# Mutations of a minibinder against UDP-N-acetylmuramoylalanine--D-glutamate ligase

The target was UDP-N-acetylmuramoylalanine--D-glutamate ligase from Bacillales.

Target sequence: MRPIIEFCVSNLGHGTEELKKKLEQNPDYDVVEYGCLDNCEQCFFEPFALVNGEIIAAVSAEELEEAILAKIKEFEAWNNLEID

Starting binder sequence: SDLMRIMAAALDMARDFAEKVKNGEIIGGFSVRATERYFEKNRDIYLRKYGLSTSNPKIIKNMKIWHKMYARYAGKDYEEEKKNQ

In silico complex, binder last:
Amino acid sequence: MRPIIEFCVSNLGHGTEELKKKLEQNPDYDVVEYGCLDNCEQCFFEPFALVNGEIIAAVSAEELEEAILAKIKEFEAWNNLEID
Amino acid sequence: SDLMRIMAAALDMARDFAEKVKNGEIIGGFSVRATERYFEKNRDIYLRKYGLSTSNPKIIKNMKIWHKMYARYAGKDYEEEKKNQ
């Protein structure tokens, strides 16, 4: 299942616009932009995104990118560790 | 396998959640918080429906992960439907 990565329009000014465009180039990701993600407190103070419905925030867009990719790997690991 | 049942239970729950959101029954709509509240309130019903443990923390956490993901896609699809109206 492709991960869904969601950005808030109000948060693009924290440097997430370039990150959003970069991630949009990857055909394995669903990248979506919303006007409001009901996370306005973080939206004012730091770059953030949702990854499969998890709120991911960082002090910079560069650190946010690293955190997003790490979370995607974490989800992939959960899907591969199921007991059969 | 448990994974297939977990995914099915999560999808069923997310579809029911989305229907209630569209009907105006959910405070907060498709928000992350509303999604999590719906999971915590209703998880045991769906776990039992699909023959899954209601007390195994790995099963519960895995189902929550899939429910949250499916709920985000449901919200995305709903916003796309509104643009086409």

All structures and binding effects described here came from computation, not from measurement.

## N62->F and K76->I

The first mutant changed two residues in binder helix 3: N62, which grazed target W78, and K76, which lay against target I4 and V32. Where both mutations were made, predicted affinity fell sharply. No reliable bound structure emerged, and the loss could not be assigned to either mutation. The starting design remained the current lead.

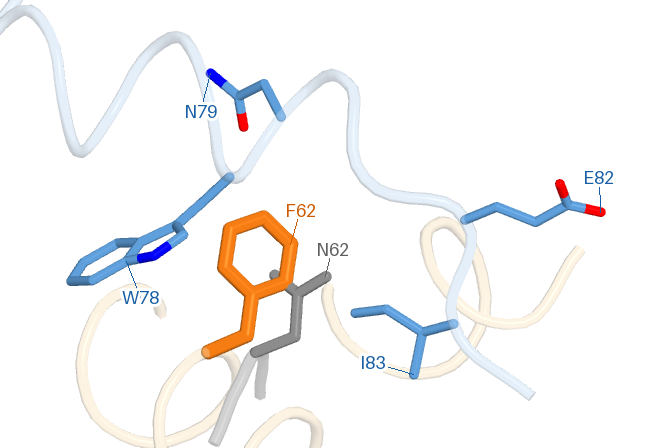
Binder N62->F near target W78, N79, E82 and I83, with the old side chain gray, the new one orange and target residues blue. Each close-up shows one of several predicted models, with close polar atoms joined by dashes; only those that persist from model to model count as bonds in the text.

## K58->Y

Binder K58, in helix 3, made only glancing contact with target L81 and I83. Following K58->Y, predicted binding was reduced. The mutant could not be placed on the target with confidence, leaving the cause unclear, and K58 was kept.

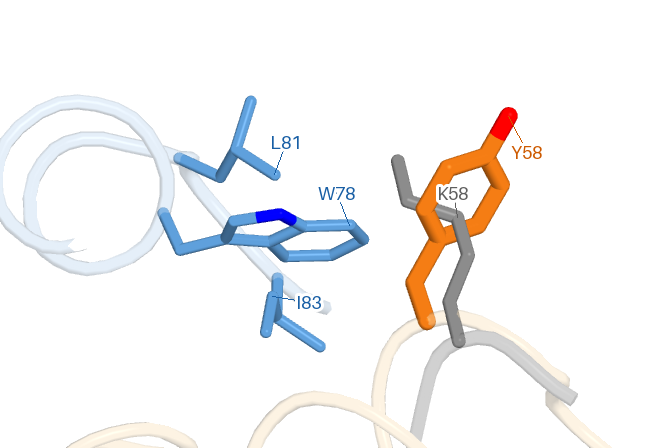
Binder K58->Y near target W78, L81 and I83.

## K76->N

This mutant changed only binder K76, the lysine resting on target I4 and V32. Upon K76->N, the complex was predicted to form far less readily, and its geometry was uncertain. The short, polar asparagine probably could not cover these hydrophobic residues as lysine's long carbon chain had. The mutation was dropped.

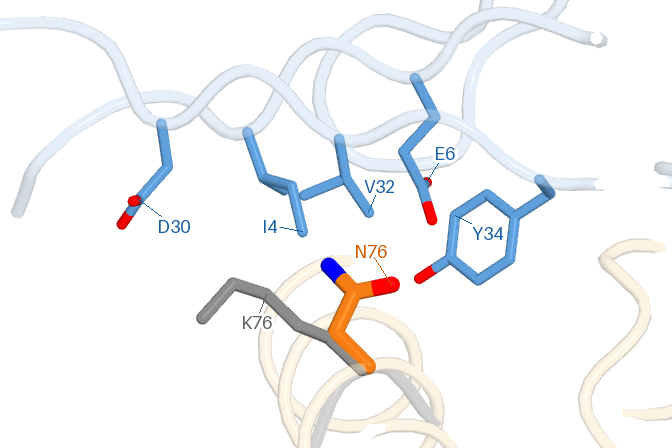
Binder K76->N, overlaid on the earlier design's pose, near target I4, D30 and V32.

## N62->L

Leucine replaced binder N62 at the edge of target W78. Where this mutation was made, computed affinity dropped steeply, and no dependable bound arrangement was found. Leucine would ordinarily suit an aromatic neighbor, so the contacts did not explain the loss. The starting design stayed in place.

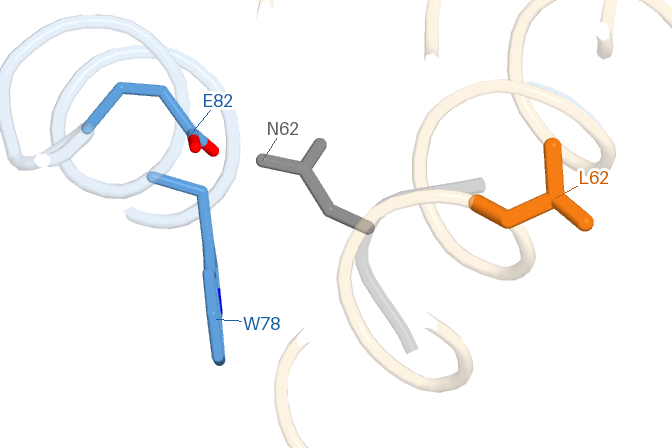
Binder N62->L, overlaid on the earlier design's pose, near target W78 and E82.

## D2->K

Binder D2, in helix 1, had no persistent contact with the target. Following D2->K, predicted binding was enhanced. The lysine lay against target I83, between the acidic E82 and D84 of the target's tail. Reversing the charge plausibly replaced repulsion with attraction, while the longer side chain added nonpolar contact. This mutant became the current lead.

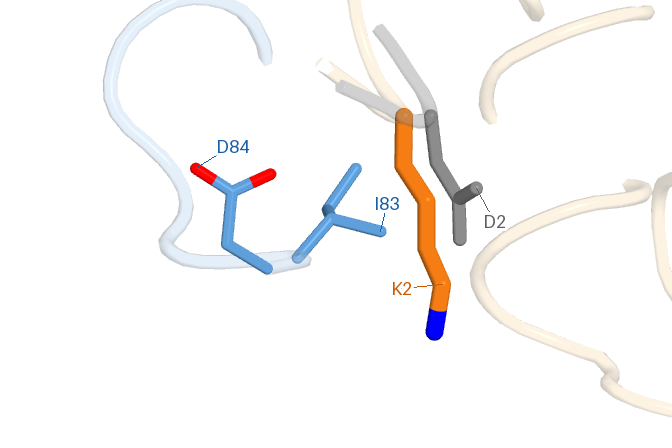
Binder D2->K near target I83 and D84.

## W66->Y

Binder W66, in helix 3, rested against N79 in a target helix. Upon W66->Y, the modelled complex formed less readily. The tyrosine made a hydrogen bond to target N79, but this apparently did not compensate for losing the broader indole ring. W66 was retained.

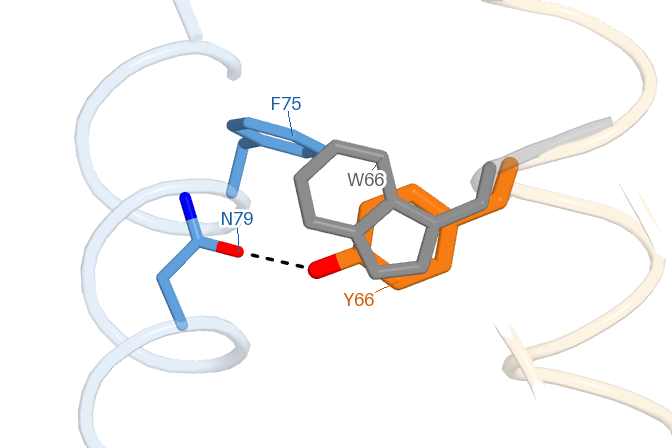
Binder W66->Y near target F75 and N79.

## M69->V

Binder M69 reached from helix 3 to the target loop residues M1 and N52. Where M69->V was made, predicted affinity declined. Valine touched the same residues, so no lost partner explained the result. Its short, β-branched side chain may have filled the space less well or suited the helix poorly. The current lead kept M69.

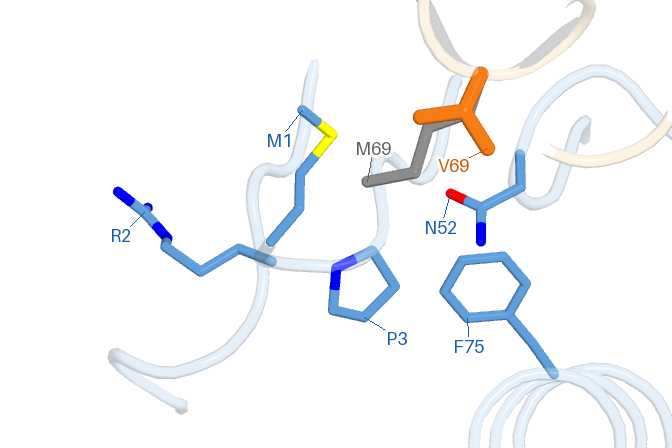
Binder M69->V near target M1, N52 and F75.

## G75->R

Binder G75, in helix 3, made no lasting contact with the target. Following G75->R, computed binding was strengthened. The arginine lay along target Y34 and hydrogen-bonded to the backbone of target C36, while binder S31 gained contact with target D38. The long side chain probably extended the interface, and replacing glycine may also have steadied the helix. The mutation joined D2->K in the current lead.

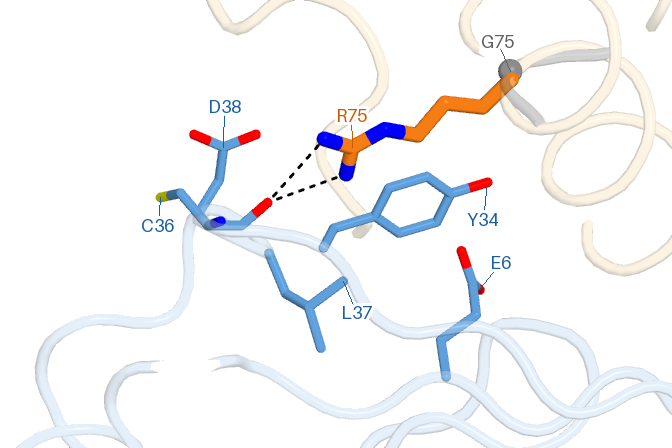
Binder G75->R near target Y34, C36 and D38.

## K2->F

In the current lead, binder K2 touched target I83 and D84 and hydrogen-bonded to the D84 backbone. Upon K2->F, the complex was predicted to form about as readily. Phenylalanine kept only the contact with target I83, which binder N62 no longer reached. The ring's nonpolar surface may have offset those losses, and the earlier gain may have owed more to removing aspartate and reaching I83 than to positive charge. K2 was kept.

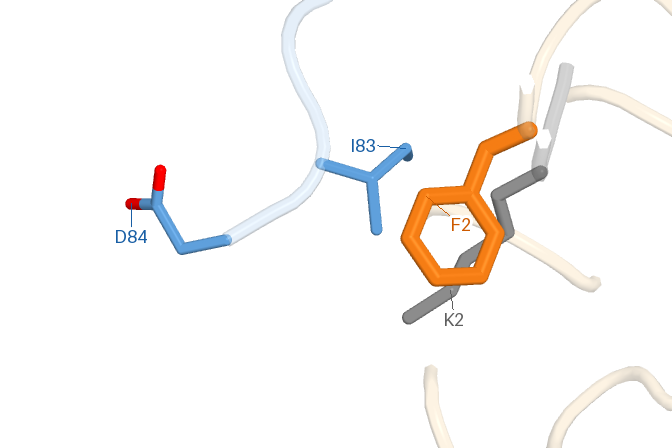
Binder K2->F near target I83 and D84.

## K58->F and R75->P

This mutant replaced binder K58, which skimmed target W78 and I83, and binder R75, which engaged target Y34 and the C36 backbone. Where both mutations were made, predicted affinity fell far below that of the current lead, with no trustworthy placement of the binder. Proline could not supply arginine's hydrogen bond and probably distorted helix 3, although the aromatic residue at position 58 may also have contributed. Neither mutation was kept.

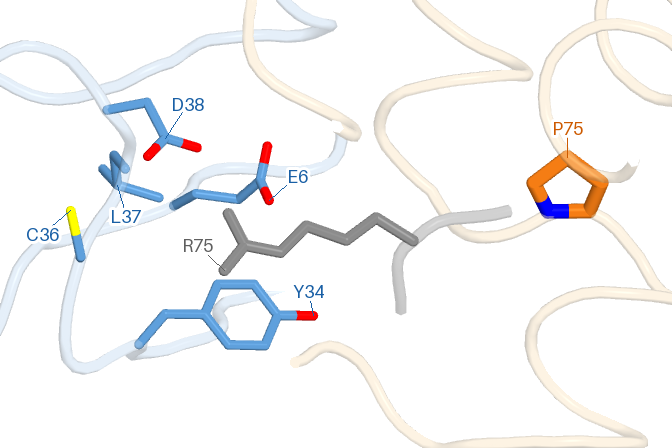
Binder R75->P, overlaid on the earlier design's pose, near target Y34, C36 and D38.

## N62->M

Binder N62 now sat against target W78 and I83. Following N62->M, predicted binding was essentially unaltered. Methionine met the same residues, suggesting that a flexible nonpolar chain fitted here without offering a clear advantage. The current lead was unchanged.

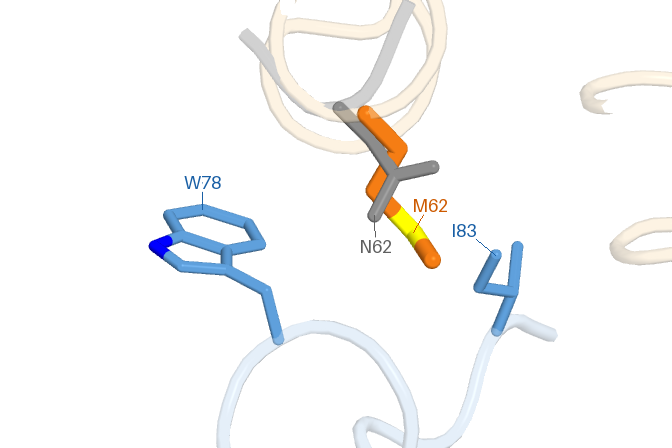
Binder N62->M near target W78 and I83.

## M69->T and K76->Y

Binder M69 contacted target M1 and N52, and binder K76 covered target I4 and V32. Upon M69->T and K76->Y together, the modelled complex formed much less readily, and its structure could not be assigned reliably. Threonine is short and β-branched like valine and may have shared its drawbacks at position 69, but the effect of the tyrosine could not be separated. Both mutations were discarded.

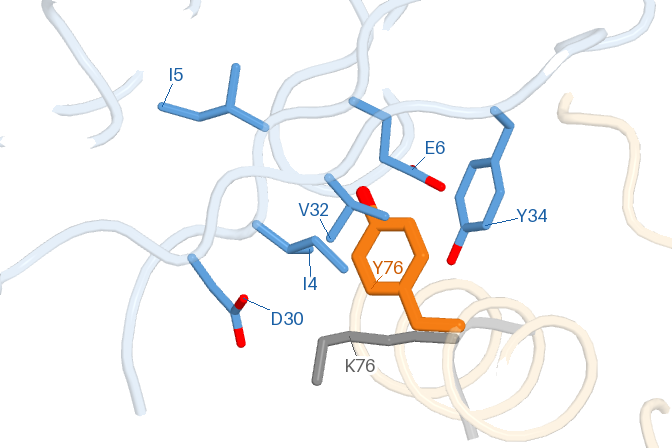
Binder K76->Y, overlaid on the earlier design's pose, near target I4, D30 and V32.

## Y73->Q

Binder Y73, in helix 3, nestled against target M1, I4 and D30 and hydrogen-bonded to target D30 and the R2 backbone. Where Y73->Q was made, computed affinity plunged, and no well-defined complex was obtained. Glutamine can form hydrogen bonds, but it probably could not replace a rigid ring that both covered nonpolar surface and positioned a hydroxyl group. Y73 was retained.

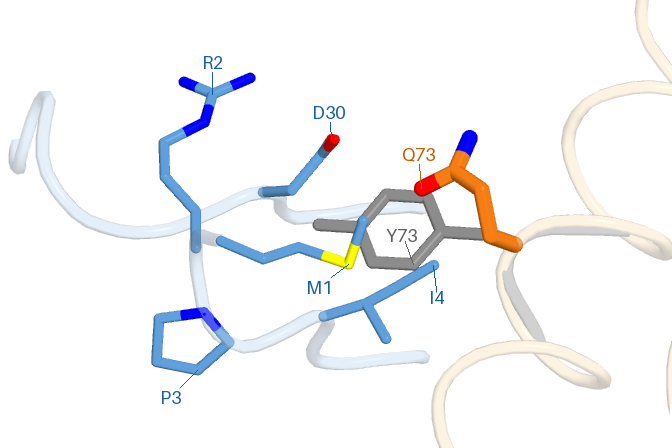
Binder Y73->Q, overlaid on the earlier design's pose, near target M1, R2, I4 and D30.

## K68->L and K76->R

In binder helix 3, K68 formed a salt bridge with target E54, and K76 lay across target I4 and V32. Following K68->L and K76->R, predicted binding was greatly reduced. The leucine only brushed target N52, G53 and E54. The arginine formed a salt bridge with target D30 and stayed on V32 but left I4. Losing the E54 pairing, the I4 contact or both may have outweighed the new bridge, and the mutant was set aside.

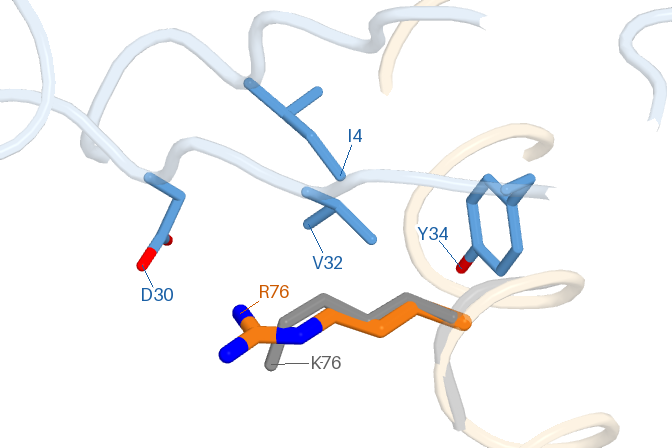
Binder K76->R near target I4, D30, V32 and Y34.

## K76->W

Tryptophan replaced binder K76 over the target strand residues I4 and V32. Upon this mutation, the complex was expected to form about as readily as with the current lead. The ring covered target I4, D30 and V32, while binder Y73 lost contact with target M1. Set beside the asparagine result, this suggested that reach and nonpolar surface mattered more than charge at position 76. K76 stayed.

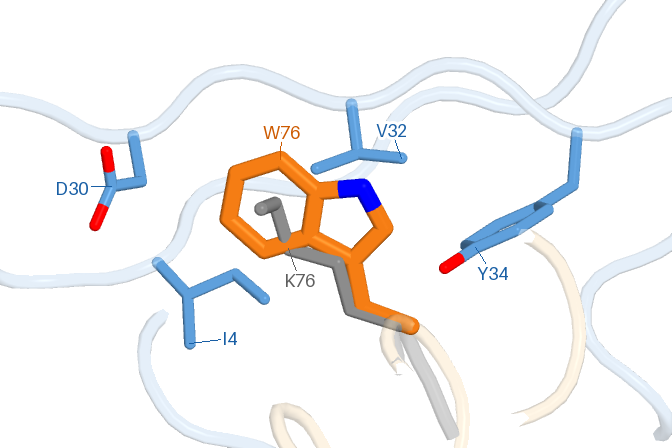
Binder K76->W near target I4, D30, V32 and Y34.

## K58->W

Binder K58 lay just within reach of target W78 and I83. Where K58->W was made, predicted affinity dropped markedly, and the binder's position became uncertain. Every mutant with an aromatic residue here had lost ground, which lysine's marginal contacts did not explain. Its flexibility, or its charge near the target's acidic tail, may have mattered. The lysine was kept.

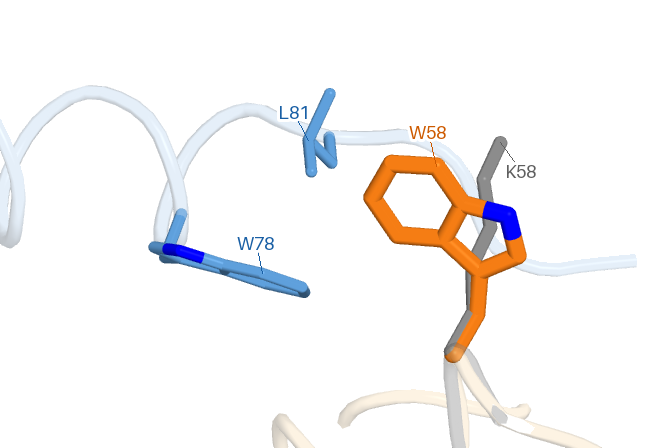
Binder K58->W, overlaid on the earlier design's pose, near target W78 and L81.

## I59->V

Binder I59, in helix 3, leaned on target I83. Following I59->V, computed binding was little changed. The smaller valine scarcely reached I83, implying that close contact at this spot contributed little. The current lead retained I59.

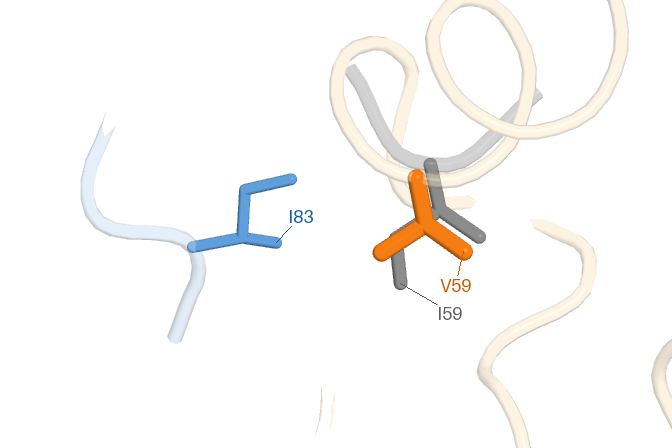
Binder I59->V near target I83.

## N62->L and I65->M

In binder helix 3, N62 touched target W78 and I83, and I65 rested on target F75 and W78. Upon N62->L and I65->M together, the complex was predicted to form more readily. Both new side chains kept their predecessors' partners, and binder W66 gained a hydrogen bond to target N79. The pair may have fitted the aromatic face of the target helix more closely.

Neither mutation could be credited separately. N62->L alone had been strongly unfavorable in the starting design, so its effect appeared to depend on M65, on the mutations adopted in between, or on both. This mutant became the current lead.

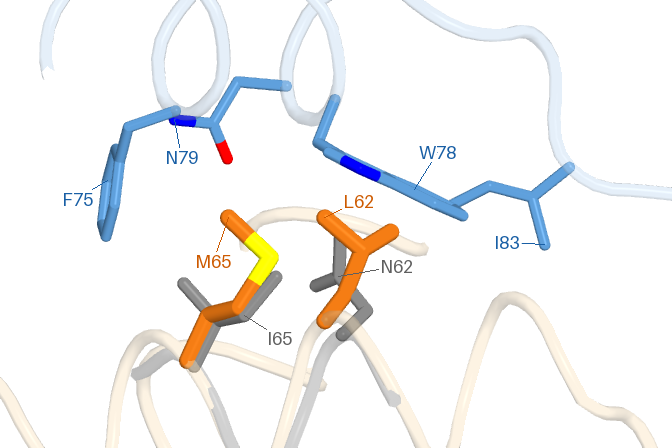
Binder N62->L and I65->M near target F75, W78, N79 and I83.

## D2->K, N62->L, I65->M and G75->R combined

The best design of the series carried these four mutations and was predicted to bind far better than the starting design, with a confidently modelled interface.

Final binder sequence: SKLMRIMAAALDMARDFAEKVKNGEIIGGFSVRATERYFEKNRDIYLRKYGLSTSNPKIIKLMKMWHKMYARYARKDYEEEKKNQ

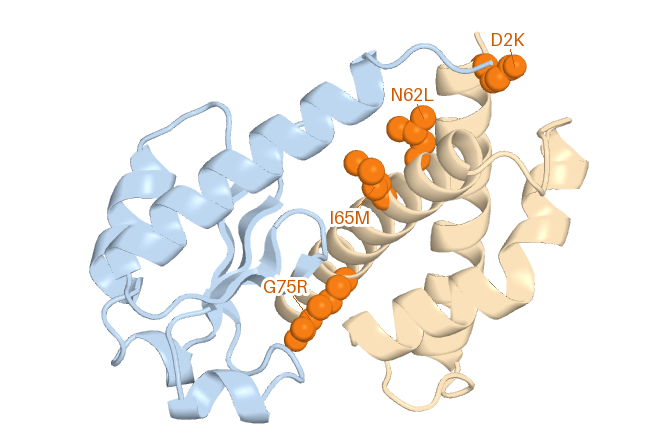
The whole final complex, with the target pale blue, the binder pale orange and side chains that differ from the start as orange spheres.

## What the predictions favored

Binder helix 3 carried most of the interface. Against the target's strands and adjoining loops, the predictions favored tyrosine at binder position 73, combining nonpolar contact with hydrogen bonds to target D30 and the R2 backbone. They also favored methionine at 69, against target M1 and N52, and arginine at 75, reaching target Y34 and C36. Position 76 suited a side chain able to cover target I4 and V32, either tryptophan or lysine, which also paired with target D30 in the final model. Binder K68 and R72 formed salt bridges with target E54 and E6, respectively, although K68 was never changed alone and R72 was not varied.

Against target F75, W78 and N79, the preferred binder surface was hydrophobic, with L62 and M65 taken together and tryptophan at 66. Near the target's acidic tail, binder position 2 did better with a residue that reached target I83, lysine or phenylalanine, than with aspartate.

The predictions argued against aromatic residues at binder position 58, short β-branched residues at 69, glutamine at 73 and asparagine at 76. Proline at 75 and phenylalanine at 62 were also suspect, though tested only in double mutants. A new hydrogen bond or salt bridge did not ensure stronger predicted binding: the favored mutants kept the existing contacts and added to them.